Our target was an ANR family transcriptional regulator from Enterobacterales, or possibly one domain of it. The site lay on its helices, where hydrophobic and aromatic side chains sit among charged ones.

The target's sequence was: MNMLNRYSRNGQILRYQRAASLAIRFEINEQWIEANETWNYAARIAPQSRWQMFSRERAQKCKHRYKR

We started from this 126-residue nanobody: EVQLVESGGGLVQPGGSLRLSCAASGRTDDILFMAWFRQAPGQEREFVAGIYWNDGSTLYADSVRGRFTNSRDNSKNTLYLQMNSLRAEDTAVYYCAAFSLGSGSGSSRSDLFAYWGQGTLVTVSS

Structure prediction before any mutation:
Amino acid sequence: MNMLNRYSRNGQILRYQRAASLAIRFEINEQWIEANETWNYAARIAPQSRWQMFSRERAQKCKHRYKR
Amino acid sequence: EVQLVESGGGLVQPGGSLRLSCAASGRTDDILFMAWFRQAPGQEREFVAGIYWNDGSTLYADSVRGRFTNSRDNSKNTLYLQMNSLRAEDTAVYYCAAFSLGSGSGSSRSDLFAYWGQGTLVTVSS
Repeated sequence: MNMLNRYSRNGQILRYQRAASLAIRFEINEQWIEANETWNYAARIAPQSRWQMFSRERAQKCKHRYKR
Repeated sequence: EVQLVESGGGLVQPGGSLRLSCAASGRTDDILFMAWFRQAPGQEREFVAGIYWNDGSTLYADSVRGRFTNSRDNSKNTLYLQMNSLRAEDTAVYYCAAFSLGSGSGSSRSDLFAYWGQGTLVTVSS
């Protein structure tokens, strides 16, 4: 039972945290294509609408940086 | 929701050392990444070093690699920057920044980091 609950809720949070962490690393390294892709993925798996909306906004900001 | 307070800046000779601290308070449970940035007059703010709160892994700007060390004290939610072999070009205001889950959603034409300290001045004078 505890493992199932962890995979339903804590697993979603952990997966989002990993995606966001990777996206932050790509942004800092100015790897804008990878950052955009990772933020779009984070948005798809986000467990809350505020996190999803934030992730979509970050993805768009990263996309505008490609064409430097 | 998160307050960041830097300390430890000052005047130091080239080749000297300083240790900066950034104490985080408030809703710190959701902090995922904390970082140091710096800004010299007339320049853009630049990344210096960062640390992931979940696993302790670190990132460094090329200009400071080997000289600066990022670390944390989980019991106090405090980020440290040990700066060794300081050079005149390290002179800047140093800012602590935090990425917290859910911060800044819906508002953002702003930076990746929603929380910033007020800065601490480091002067390296020959």

Every structure and binding outcome here was computed, with nothing measured at the bench. Numbering runs sequentially along each chain, without an antibody scheme. A script chose the mutations, and each variant was built on and compared with the best design so far, which I'll call the reference.

At the outset, the binder's CDR1 lay along the target's Q17 to I28, and CDR2 met S21, R25 and I28. CDR3 spread from the target's Y16 and W51 across W39 and F54 to R58.

Carrying F to M at position 99, the binder was predicted to attach much less firmly. This CDR3 phenylalanine had rested against the target's I24, W39 and F54, and with methionine no reliable pose emerged. A flexible chain probably could not replace a flat, rigid ring in that hydrophobic patch.

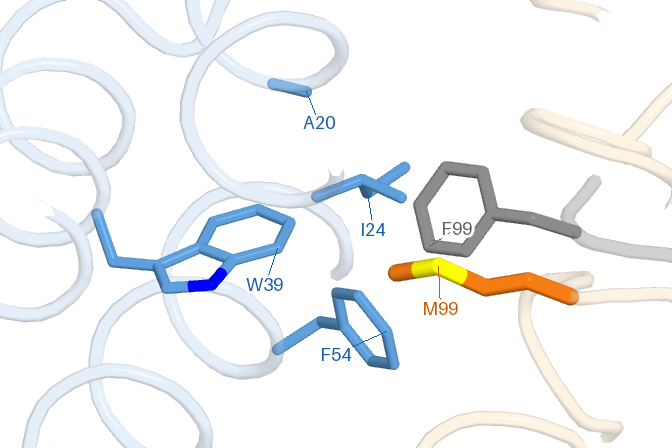
F to M at binder position 99 near target A20, I24, W39 and F54, with the old side chain gray, the new one orange and target residues blue. Only one of the repeated predictions is pictured each time, with dashes for its possible hydrogen bonds; only those that persist from model to model count as bonds in the text.

Next came L to Q at position 59, S to W at 103 and S to Q at 110, which pushed predicted binding upward. In CDR2, Q59 kept leucine's contacts with the target's R25 and I28, adding hydrogen bonds to N29 and the R25 backbone. In CDR3, serine 103 had only grazed the target's F54, whereas tryptophan lay against R50, W51 and F54. Q110 kept a backbone hydrogen bond to the target's R58 and reached E57. Any of these could have helped, and all were carried forward.

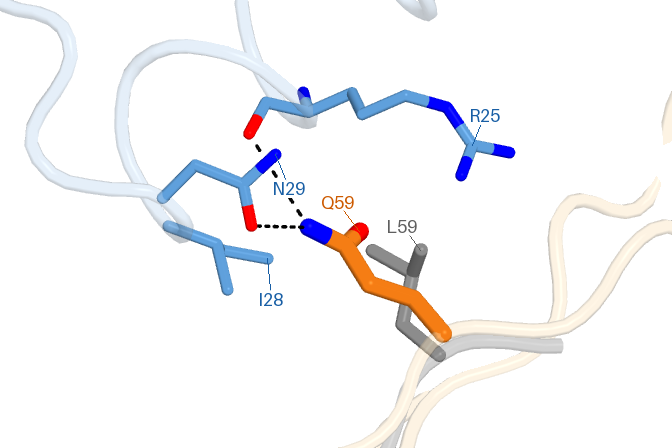
L to Q at binder position 59, with target R25, I28 and N29.

With L to V at position 32 and W to F at 103 included, the binder was expected to outbind the reference. Valine in CDR1 touched the target's Q17, as leucine had. F103 kept tryptophan's partners and added the target's Y16, while the binder's F99 gained A20 and regained W39. The smaller side chains may have let the loops settle more closely. This became the reference.

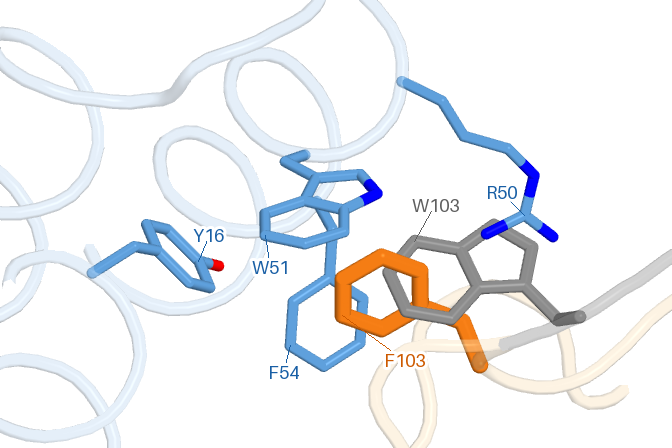
W to F at binder position 103, with the old binder laid onto the new pose beside target Y16, R50, W51 and F54.

We then changed D to L at position 111, and a severe impairment of predicted binding followed. The aspartate had only brushed the target's F54 and R58, yet the variant could not be placed reliably. Those contacts explain little; perhaps aspartate shaped CDR3 or complemented the nearby arginines.

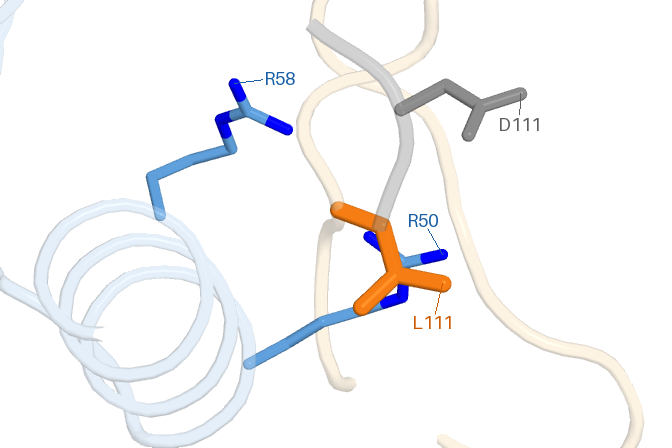
D to L at binder position 111, laid onto the earlier design's pose near target R50 and R58.

For Y to F at position 52, N to L at 54 and F to A at 103, the computed verdict was an impaired binder. F52 still met the target's S21, I24 and R25 but lacked tyrosine's hydrogen bond to the R25 backbone. L54 reached the target's L14 and R18, where asparagine had skimmed Q17. A103 gave up the ring's contacts with the target's Y16, R50, W51 and F54, a plausible but unisolated cause.

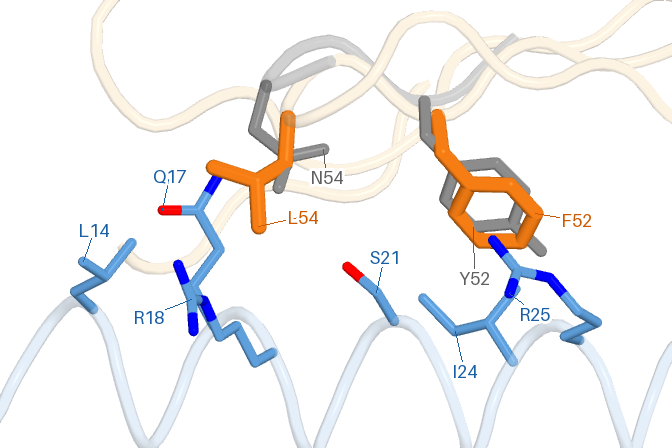
Y to F at binder position 52 and N to L at 54, with target L14, Q17, R18, S21, I24 and R25.

Our model estimated that L to R at position 101, R to T at 109 and L to I at 112 greatly diminished binding. No trustworthy pose remained. L101 had leaned on the target's Y16 and W51, and L112 on I24, E27 and W39, while the binder's R109 hardly touched F54. Adding charge at one hydrophobic contact or altering the branching at another could each have hurt.

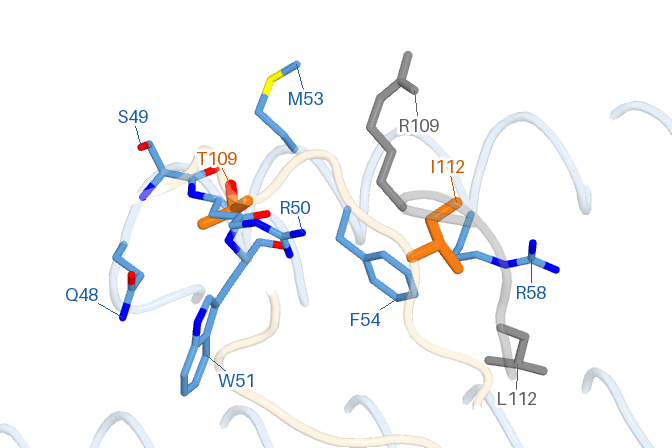
L to I at binder position 112 and R to T at 109, laid onto the earlier design's pose near target R50, W51, F54 and R58.

Carrying Y to D at position 52, the binder was predicted to hold on more firmly. Tyrosine had lain across the target's S21, I24 and R25. Aspartate instead hydrogen-bonded to S21 and formed a salt bridge with R25, and the binder's N54 gained a hydrogen bond to Q17. This mutation came alone, suggesting that pairing with the arginine's charge was worth more than covering it with a ring. It became the reference.

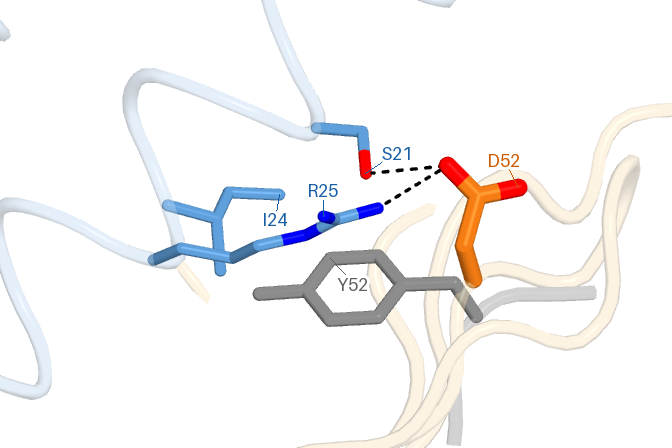
Y to D at binder position 52, with target S21, I24 and R25.

Basically, D to I at position 52, D to E at 55 and D to V at 111 sent predicted binding sharply downward, leaving no credible pose. Isoleucine could not reproduce aspartate's bonds to the target's S21 and R25. The binder's D55 had only grazed R25, and D111 was again replaced by a hydrophobic residue, so the blame could not be apportioned.

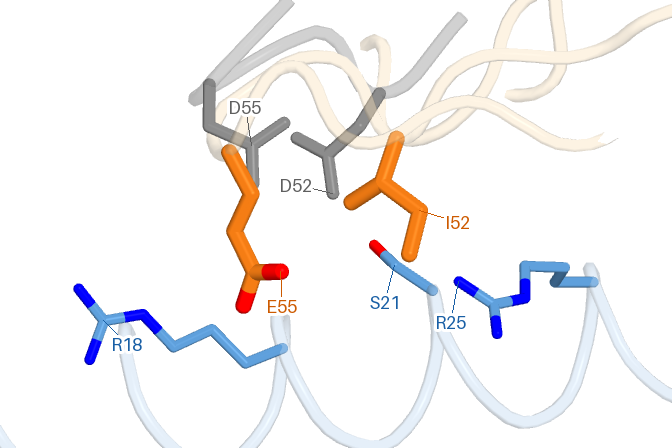
D to I at binder position 52 and D to E at 55, with target R18, S21 and R25.

With F to Y at position 33, D to V at 52 and F to I at 113, the binder was expected to fall far short of the reference. The pose shifted. F33 had covered the target's I24, R25 and I28, while tyrosine met S21 and I24. V52 touched the target's S21 without the salt bridge, and I113 lost a faint contact with I24. The binder's hydrogen bonds from S57 to R25 and Q59 to N29 also went, suggesting that CDR2's polar network had loosened.

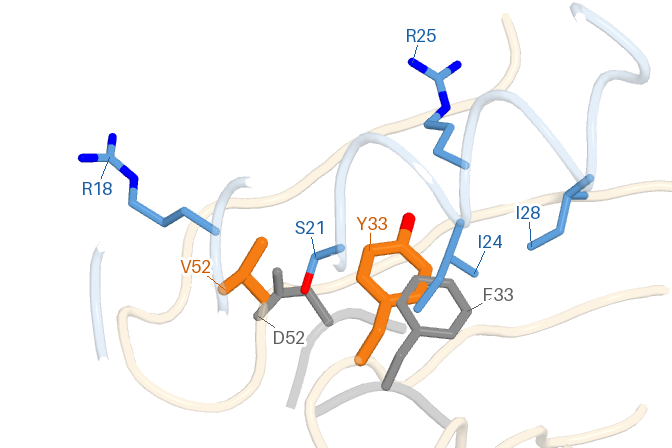
F to Y at binder position 33 and D to V at 52, with target S21, I24, R25 and I28.

When we changed F to M at position 99 and L to P at 101, the result was a large predicted impairment. Methionine still reached the target's I24, W39 and F54 but lost A20. Proline kept the target's Y16 and W51, gaining a backbone hydrogen bond to W51 but losing Q17. The binder's F103 also left R50 and F54, so the loop probably fitted less well overall.

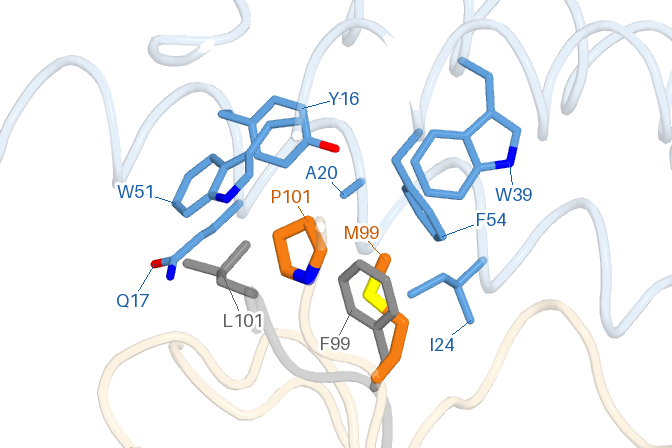
F to M at binder position 99 and L to P at 101, with target Y16, Q17, A20, I24, W39, W51 and F54.

For L to V at position 101 and L to T at 112, the model's verdict was a much poorer binder. The shorter valine kept the target's Y16 and W51 but missed Q17. Threonine kept I24 and hydrogen-bonded to the target's E27 and R58, but lost W39. The new polar bonds apparently could not make up for the lost packing.

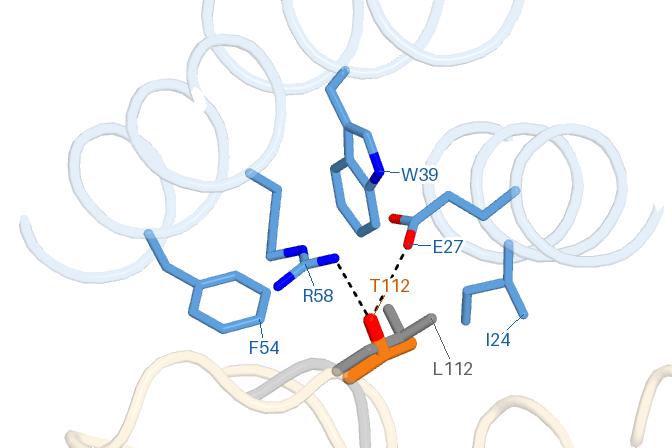
L to T at binder position 112, with target I24, E27, W39, F54 and R58.

We estimated that D to Q at position 55, F to D at 99 and L to M at 112 greatly weakened binding. No dependable pose was found. The binder's D55 had been peripheral, but F99 and L112 had both rested on the target's I24 and W39. Burying a carboxylate there would likely be costly, though it was not tested alone.

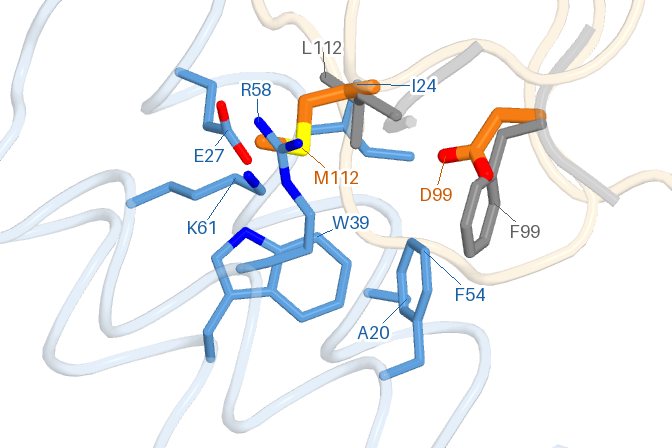
L to M at binder position 112 and F to D at 99, laid onto the earlier design's pose near target I24, E27, W39 and F54.

Carrying N to S at position 54, F to S at 103 and Q to F at 110, the binder was predicted to attach less firmly. Neither serine held a lasting contact, forfeiting asparagine's hydrogen bond to the target's Q17 and the ring's packing against R50, W51 and F54. F110 traded the target's K61 for F54, keeping E57 and the backbone bond to R58. As with alanine, a small residue at 103 probably left the aromatic surface uncovered.

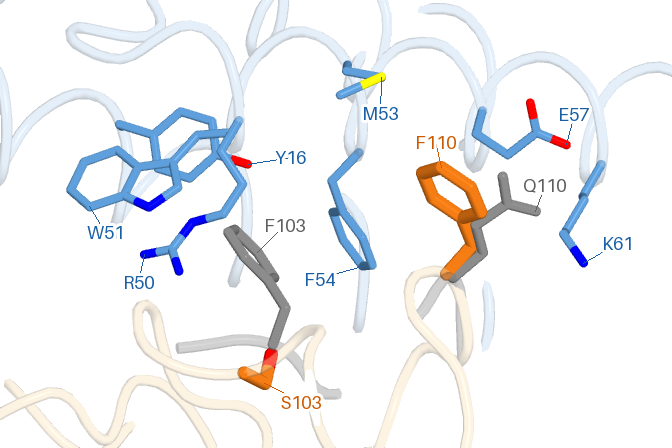
Q to F at binder position 110 and F to S at 103, with target R50, W51, F54, E57 and K61.

On its own, F to Y at position 99 drove predicted binding steeply downward. Tyrosine kept the target's I24 and F54 but lost A20 and W39, and the binder's F103 came off W51. The only addition was a hydroxyl, so this hydrophobic patch seemed to have neither room nor a partner for it.

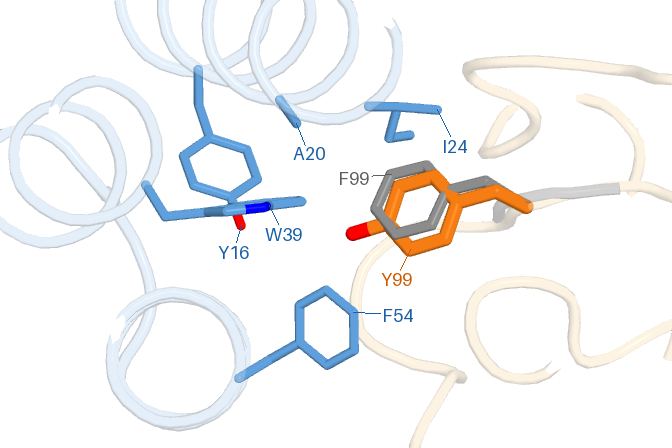
F to Y at binder position 99, with target Y16, A20, I24, W39 and F54.

With F to I at position 33, F to P at 103 and G to Y at 104, the binder was expected to trail the reference badly. The pose moved, and I33 met the target's S21 and I24 but lost R25 and I28. P103 and Y104 merely skimmed the target's R50, without the former ring packing or glycine's backbone hydrogen bond. Both substitutions may have distorted this turn of CDR3.

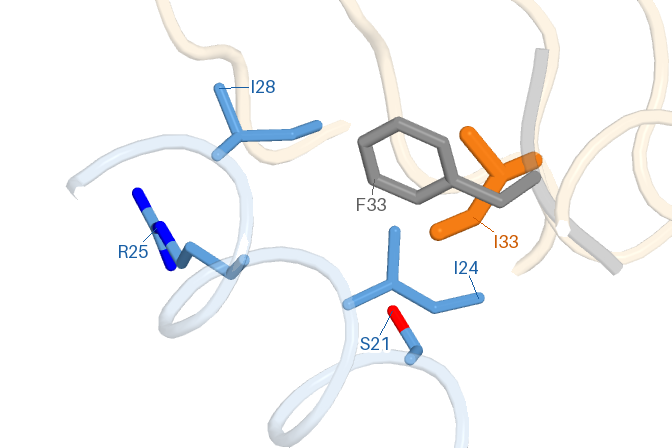
F to I at binder position 33, with target S21, I24, R25 and I28.

We also changed F to I at position 33 with L to F at 101, and heavy impairment was predicted. The model found no convincing pose. Isoleucine may have covered the target's I24, R25 and I28 poorly, or phenylalanine may have crowded leucine's place beside Y16, Q17 and W51. Staying hydrophobic was apparently not enough.

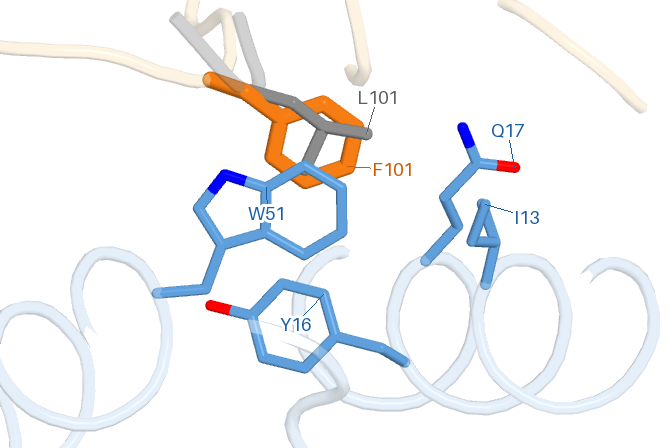
L to F at binder position 101, with target I13, Y16, Q17 and W51.

For F to Y at position 103, L to S at 112 and F to T at 113, the computed verdict was a severely impaired binder. In a shifted pose, Y103 only brushed the target's R50 and F54. S112 lost leucine's hold on I24, E27 and W39, while T113 moved from the edge of I24 to F54 and R58. Losing the leucine may have unseated CDR3, so tyrosine could not be judged separately.

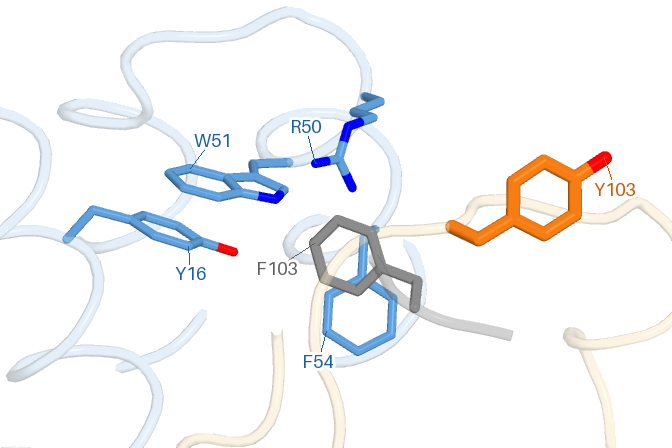
F to Y at binder position 103, with target Y16, R50, W51 and F54.

Our model estimated that N to M at position 54 left binding essentially unchanged. Methionine exchanged the hydrogen bond to the target's Q17 for packing against Q17 and R18, seemingly an even trade. The reference kept its asparagine.

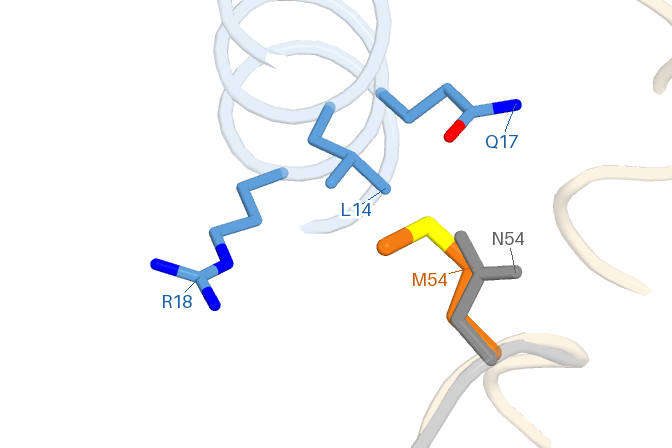
N to M at binder position 54, with target L14, Q17 and R18.

The best design, then, was the one completed by Y to D at position 52. It also carried V32, Q59, F103 and Q110, had a confidently modelled interface, and was predicted to bind far better than the start.

Its sequence was: EVQLVESGGGLVQPGGSLRLSCAASGRTDDIVFMAWFRQAPGQEREFVAGIDWNDGSTQYADSVRGRFTNSRDNSKNTLYLQMNSLRAEDTAVYYCAAFSLGFGSGSSRQDLFAYWGQGTLVTVSS

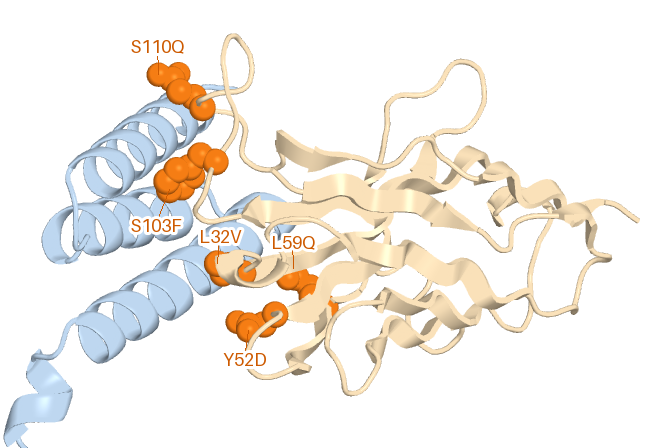
The final complex, with the target pale blue, the binder pale orange and side chains differing from the start as orange spheres.

So what did this target want? The predictions favored a closely fitted hydrophobic center, with the binder's F99 against the target's A20, I24, W39 and F54, where methionine and tyrosine each did far worse. Around it, they favored leucines at 101 and 112, phenylalanine at 33 over the target's I24 and I28, and a ring at 103, best as phenylalanine, over R50, W51 and F54. Evidence for those four positions came only from combined mutations.

At the edges, the predictions favored polar partners, most clearly aspartate at 52 for the target's S21 and R25. Glutamines at 59 and 110 arrived together in an improved variant, and position 54 accepted either asparagine or methionine. The predictions argued against shrinking the central side chains or making them polar, against hydrophobic replacements for D52, and against disturbing D111, which appeared to matter despite hardly touching the target.